# Substitutions in a minibinder against cytochrome c6

A tyrosine on a proline-rich loop of cytochrome c6 is the landmark of this site, approached from several sides by an 82-residue, four-helix minibinder.

Target sequence: MRMLKALLSLFMVLLISGCGEEAVEGRWYAQAQVNRGKQVFVENCAECHGRSAQGAFNWRSPLDDGAYPPPPLNGSAHAWHHSFDTLMRTIDKGGIPVGGQMPAFEDKLSEGEKEAAIAYFQSQWDDRIYKAWLDRGGR

Starting binder: DEALRRYIRDFFRGDGLSEEEFQEILRKVQMFQRIMEQQRQQRQQQQQQQQQQPIIYTIDDIEQIFPEDDQYVWEIIDAILQ

Folding the sequences together gives this model.
Amino acid sequence: MRMLKALLSLFMVLLISGCGEEAVEGRWYAQAQVNRGKQVFVENCAECHGRSAQGAFNWRSPLDDGAYPPPPLNGSAHAWHHSFDTLMRTIDKGGIPVGGQMPAFEDKLSEGEKEAAIAYFQSQWDDRIYKAWLDRGGR
Amino acid sequence: DEALRRYIRDFFRGDGLSEEEFQEILRKVQMFQRIMEQQRQQRQQQQQQQQQQPIIYTIDDIEQIFPEDDQYVWEIIDAILQ
């Protein structure tokens, strides 16, 4: 009875954890969130930020009209300077009200979809950048 | 101006900014907006009349003007830059 209860308890925990809730080693997100986030990102973000979150090639220089091209989100630009909450607010609010080009997503994407999109582009941050983000209080 | 004030207040609603902190963020972002407007006007002038090379601010130039450890300011600057 003790061994059977222990096996059933372990099986129940594994089943619950096996629904994609287990975090990737050293990261806040689960692989299921990254997989979902790729779909969300491709459908909503990649037209501007690139399918691999690499941004526009010339992102550091203004276009002829003075706008700046979409920056990388893969850790090579400023995204890792911002906390998780700031990244969520940036997706919510966009930049159009203040002269930017990014649309607001607060009425288009659920909280889980925005979190998944962040998980996707953060999955492209190497461990050094992710650790620097944590050290700045990113999480 | 009023749109910017509203945007900053909404963006940082949960951060508990003092009025003093809000005004300092506002002042620095307004300085950034003036720099961007000057850049835009010089490029238009060049396209219409032109001999002078315009002043262009790369992201690296902006980082020299606005220190990256000024996190609240950069959260808004990055929203403006996308």

That tyrosine is target Y68. The site also takes in the acidic pair D64 and D65, histidines H78 and H82, a helix bearing T86, R89 and K93, and a glycine-rich loop around V98. All structures and outcomes are computed rather than measured, with changes in binding read from how a structure prediction model rates each interface. Each mutant is compared with the baseline, the best design so far, beginning with the starting binder.

## 1. I80→L

Binder I80, in helix 4, rests against target V98. Changing it to leucine is predicted to weaken binding greatly, and the baseline stays.

Leucine still meets V98, and binder E68 gains contact with target H81, so the contacts do not explain the loss. Isoleucine branches closer to the backbone than leucine, and that shape may matter here.

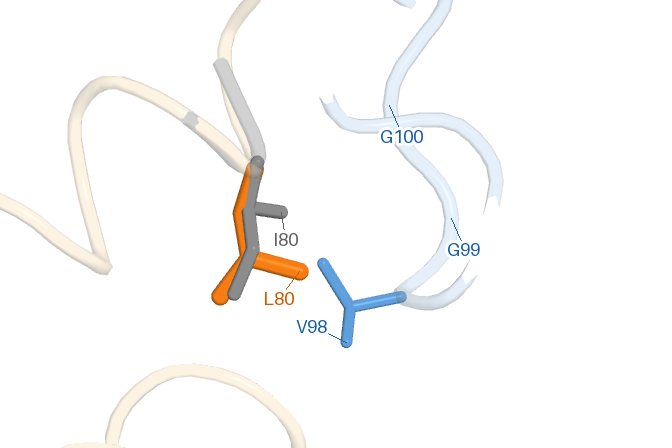
Binder I80→L beside target V98, G99 and G100, with the old side chain gray, the new one orange and target residues blue. In every panel, a dashed line is a polar contact in that particular model; the text counts only contacts that most of the models share.

## 2. Y7→F

In helix 1, binder Y7 lies against target K93, P97 and V98 and hydrogen-bonds to the backbone of G94. The phenylalanine mutant is about level by the score and is not adopted.

The new ring touches the same residues without the hydrogen bond, and binder Q39 also loses its bond to target Y68. The hydroxyl at position 7 appears dispensable while the ring remains.

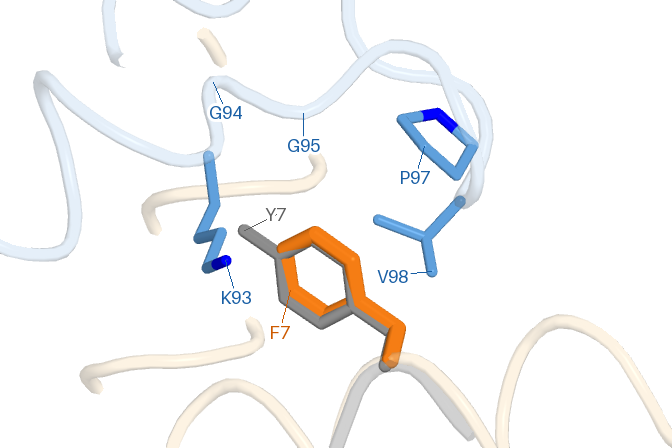
Binder Y7→F with target K93, G94, P97 and V98.

## 3. D78→N

Binder D78, in helix 4, sits against target H78 and H82 and hydrogen-bonds to both. Asparagine is inferior by the score, so aspartate stays.

N78 only grazes H82. Among other shifts, binder W74 leaves target H78 and binder E68 bonds to target H81. The amide is close to aspartate in size, which suggests that the histidines prefer a charged carboxylate able to accept hydrogen bonds at either oxygen.

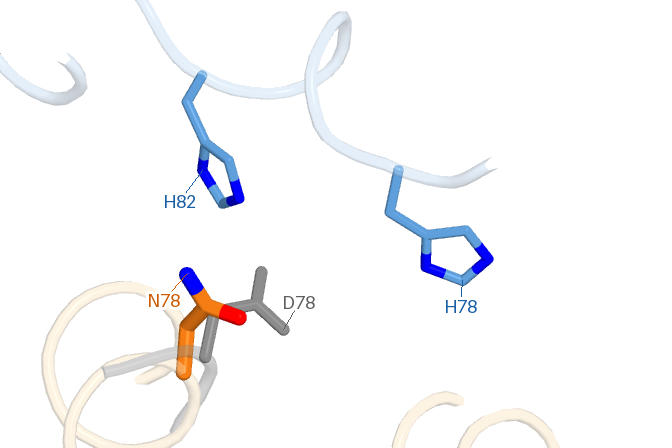
Binder D78→N with target H78 and H82.

## 4. Y7→L

Leucine replaces binder Y7, the helix 1 ring that contacts target K93, G94, P97 and V98. Predicted binding weakens sharply, and the substitution is dropped.

The mutant cannot be placed reliably on the target, so its contacts are unknown. Since phenylalanine is tolerated, a broad, flat ring probably supplies something that a smaller, branched hydrocarbon does not.

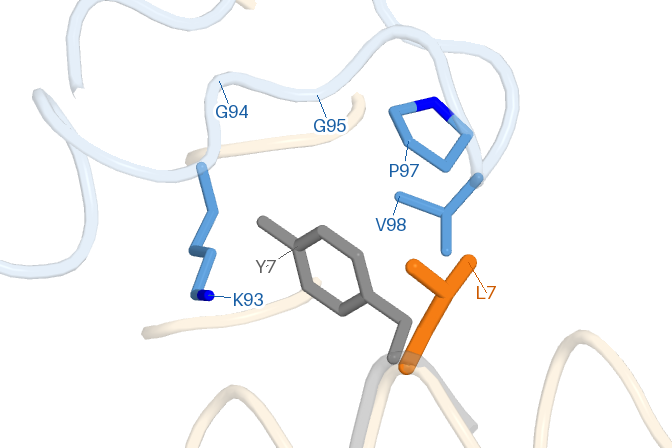
Binder Y7→L, laid onto the earlier design's pose, with target K93, G94, P97 and V98.

## 5. I62→R

Binder I62, in helix 3, leans on target Y68. By the score, the arginine mutant is far inferior, leaving the baseline unchanged.

R62 turns to target H78 and hydrogen-bonds there, while binder Q39 loses its hold on target P62 and Y68. A long, charged side chain may disturb the packing around the tyrosine by more than a new hydrogen bond can repay.

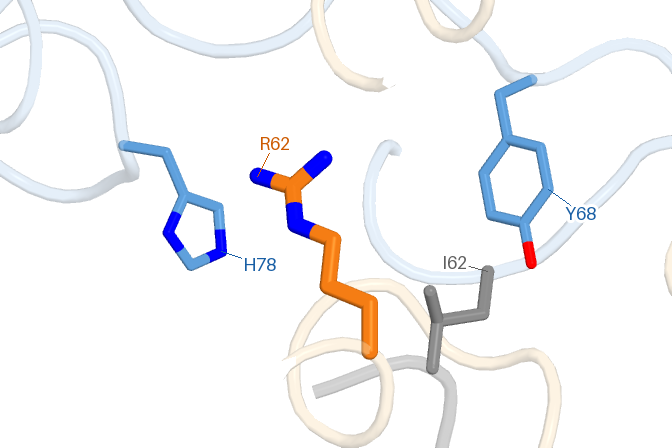
Binder I62→R with target Y68 and H78.

## 6. R43→L

From helix 2, binder R43 lies along target D64, forms a salt bridge with it, and hydrogen-bonds to the backbones of L63 and D64. Leucine is predicted to strengthen binding greatly, and this mutant becomes the baseline.

L43 keeps contact with D64 but makes none of the polar bonds, so the contacts alone do not account for the gain. Perhaps immobilizing arginine and stripping away its water costs more than those bonds return.

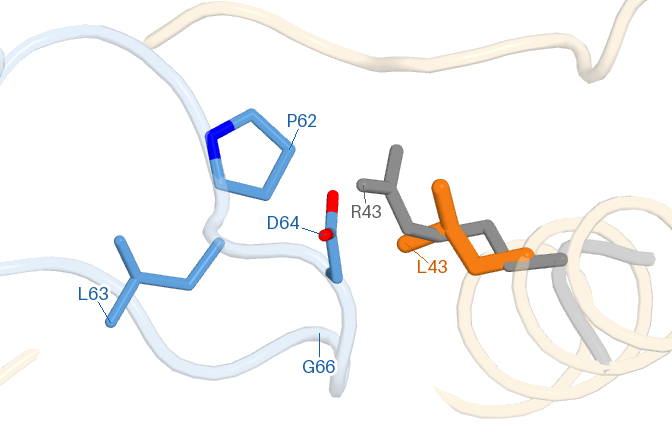
Binder R43→L with target P62, L63, D64 and G66.

## 7. F11→Q

Binder F11, in helix 1, covers target T86, R89 and T90, and its backbone hydrogen-bonds to R89. Glutamine is predicted to weaken binding and is not kept.

The backbone bond survives, but the side-chain packing disappears, as does the salt bridge from binder D15 to target R89. The ring likely suits the nonpolar parts of these threonine and arginine side chains better than a polar amide does.

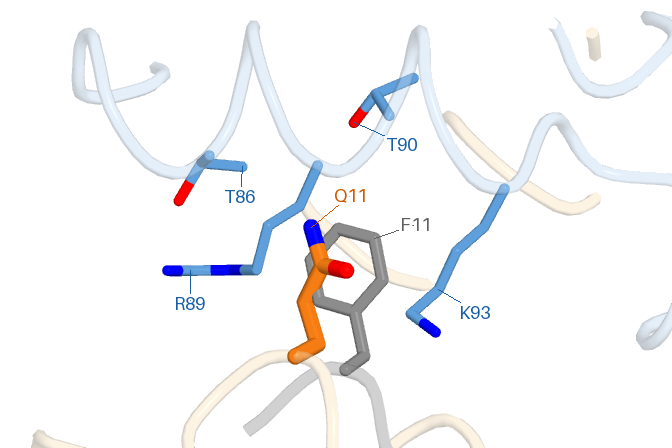
Binder F11→Q with target T86, R89, T90 and K93.

## 8. R40→K

Binder R40, in helix 2, makes only glancing contact with target D65. With lysine, predicted binding is essentially unchanged, and the baseline keeps arginine.

K40 is just as loosely engaged with D65. The substitution preserves positive charge at the edge of the interface, which probably explains why it matters so little.

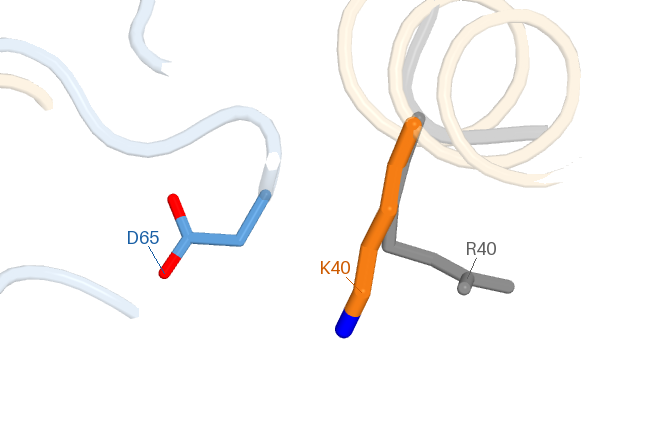
Binder R40→K with target D65.

## 9. I56→Y

Binder I56, in the loop before helix 3, touches target P62. The tyrosine mutant comes out inferior by the score and is set aside.

Y56 also touches P62, leaving no clear cause in the contacts. Aromatic rings often pair well with proline, but this loop may favor a compact, branched side chain.

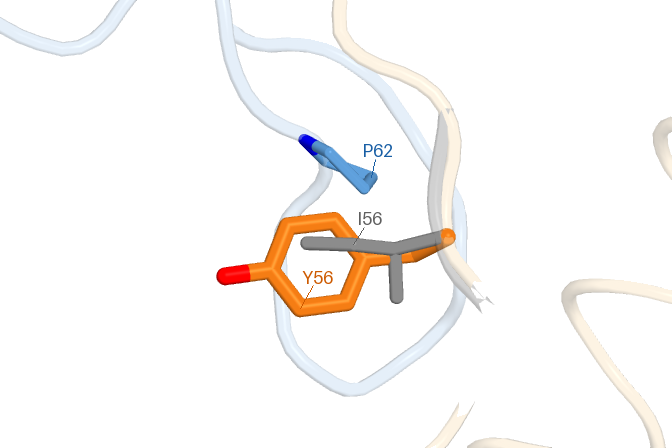
Binder I56→Y with target P62.

## 10. I62→E

Glutamate takes the place of binder I62, the helix 3 neighbor of target Y68. A large weakening of binding is predicted, so isoleucine remains.

E62 scarcely reaches Y68. With both a positive and a negative replacement faring badly, the position seems to need nonpolar bulk, whether to meet the tyrosine or to support the binder's own fold.

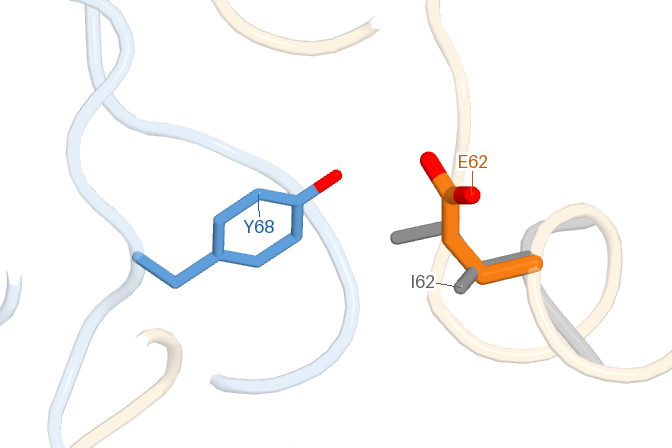
Binder I62→E with target Y68.

## 11. Y7→L

Leucine replaces binder Y7 on the baseline that now carries L43, where the tyrosine contacts target K93, P97 and V98 and bonds to the G94 backbone. The mutant is far inferior by the score, and Y7 stays.

This time there is a pose to read. L7 retains only V98, and the salt bridges from binder D10 and D15 to target K93 and R89 are lost. New contacts, including binder A3 against target P97, do not compensate. The aromatic ring plausibly helps seat helix 1 as a whole.

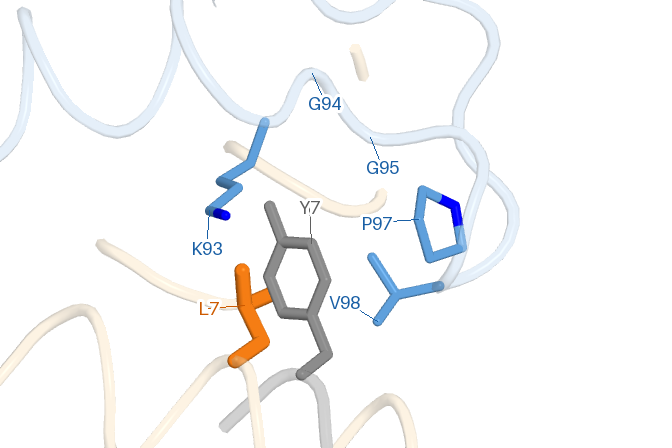
Binder Y7→L with target K93, G94, P97 and V98.

## 12. I80→E

Binder I80, the helix 4 partner of target V98, becomes glutamate. The substitution is predicted to weaken binding severely and is not carried forward.

E80 contacts V98 and also reaches target G99. The wider reach probably comes at the price of holding a charge against a nonpolar surface. Taken with the leucine result, this suggests that both shape and hydrophobicity matter here.

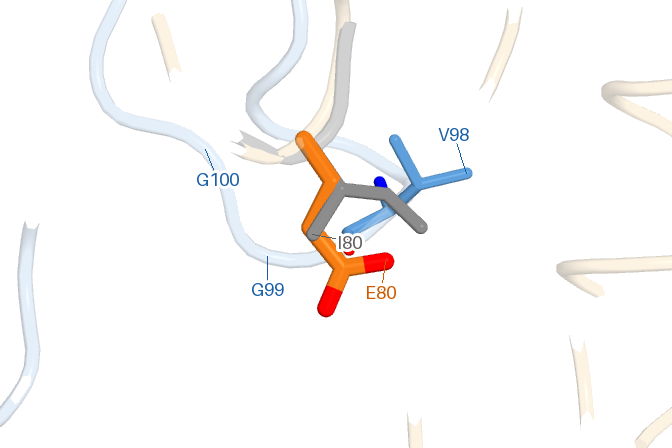
Binder I80→E with target V98, G99 and G100.

## 13. D15→S

Binder D15, in the loop after helix 1, forms a salt bridge with target R89. Serine leaves the score about where it is, and the baseline stands.

S15 has no persistent contact with the target. The bridge apparently contributes little, as is common for ion pairs near water. Its loss is therefore unlikely to be the main reason for the F11→Q and Y7→L outcomes.

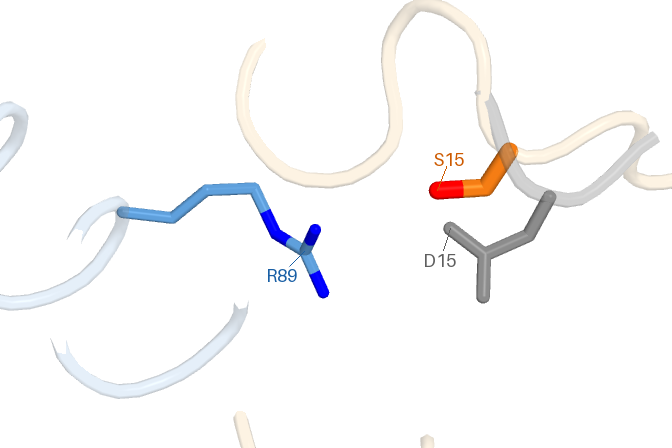
Binder D15→S with target R89.

## 14. L43→G

Binder L43, in helix 2, rests on target D64. Glycine is neither clearly superior nor inferior by the score, so leucine is retained.

G43 hardly meets D64. Binder Q33 and Q39 gain hydrogen bonds to the backbones of target V98 and G66, while binder Q82 loses a backbone bond to target Q101. Because having no side chain does about as well as leucine, the earlier gain probably comes from removing arginine.

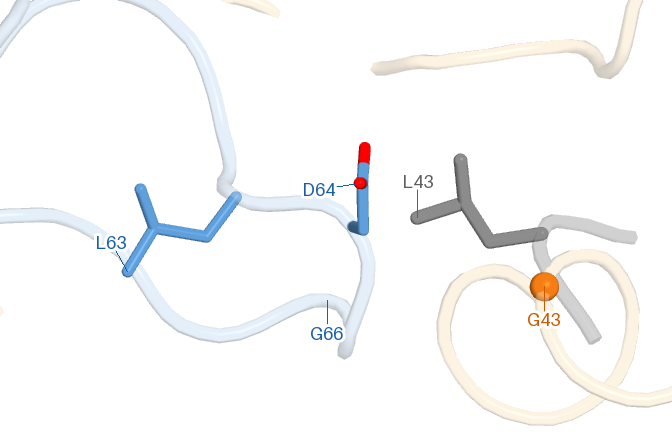
Binder L43→G with target L63, D64 and G66.

## 15. F12→E

Binder F12, in helix 1, just brushes target R89. With glutamate, binding is predicted to be much weaker, and the mutant is discarded.

E12 hydrogen-bonds to R89 through its backbone, but binder D10 and D15 lose their salt bridges and binder L43 leaves target D64. Such scattered losses suggest that phenylalanine supports the binder's own structure, a role that its slight contact with the target would not reveal.

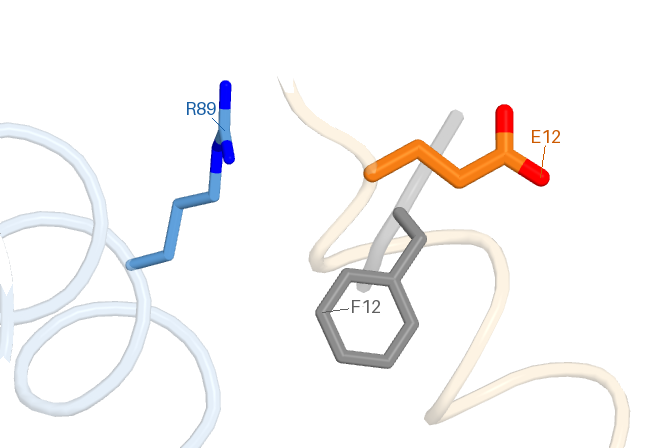
Binder F12→E with target R89.

## 16. Q39→N

Binder Q39, in helix 2, touches target P62 and hydrogen-bonds to Y68. The asparagine mutant is superior by the score and becomes the baseline.

N39 keeps both interactions and adds contact with target G66. Binder F32 now meets target Y68 as binder M36 and I62 leave it, with M36 moving to G66. Binder Q33 bonds to the backbone of target V98, and binder Y7 loses target P97. The shorter amide may let helix 2 settle more snugly against the loop.

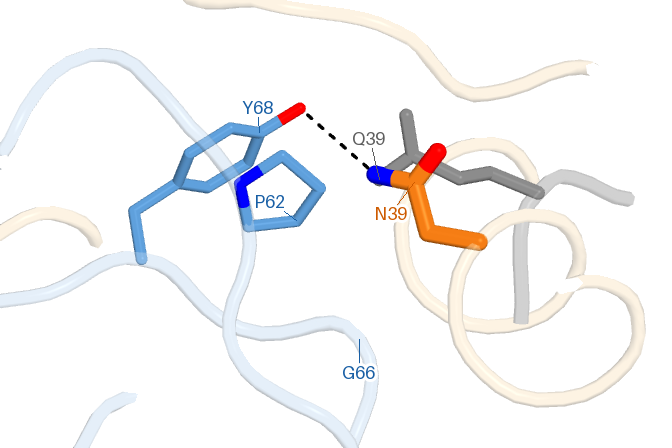
Binder Q39→N with target P62, G66 and Y68.

## The resulting design

The best design overall carries Q39→N + R43→L. It is far superior to the starting binder by the score, and its interface is predicted with confidence.

Final binder: DEALRRYIRDFFRGDGLSEEEFQEILRKVQMFQRIMEQNRQQLQQQQQQQQQQPIIYTIDDIEQIFPEDDQYVWEIIDAILQ

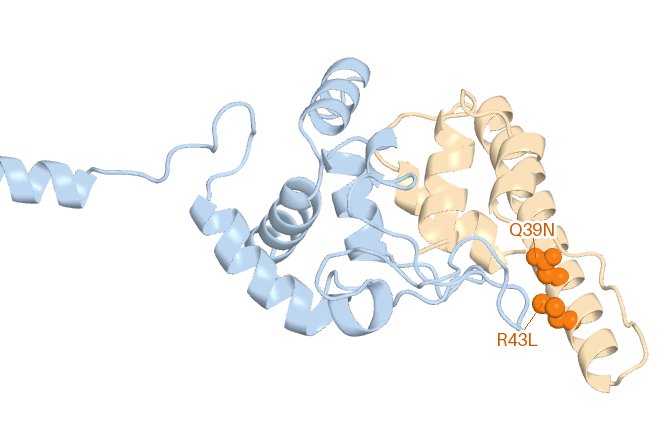
The whole final complex, with the target pale blue, the binder pale orange and the substituted side chains N39 and L43 as orange spheres.

## What this target wants

Along the target's helix and V98 loop, the predictions favor well-fitted nonpolar side chains. That means an aromatic ring at binder position 7, either tyrosine or phenylalanine, with phenylalanine at 11 and isoleucine at 80. Leucine is a poor stand-in at both 7 and 80. At target H78 and H82, they favor aspartate over its neutral amide at binder position 78.

Around the target's Y68 loop, the predictions favor the short amide of asparagine at binder position 39, isoleucine at 56 and 62, and leucine or glycine over arginine at 43. I62 no longer contacts Y68 in the final model, so part of its value may be structural.

The predictions argue against putting charge at binder positions 12, 62 and 80, even where the original residue has little contact with the target. They also caution against judging a design by its salt bridges: the one from binder D15 is dispensable, and the largest predicted gain comes from replacing an arginine that forms one.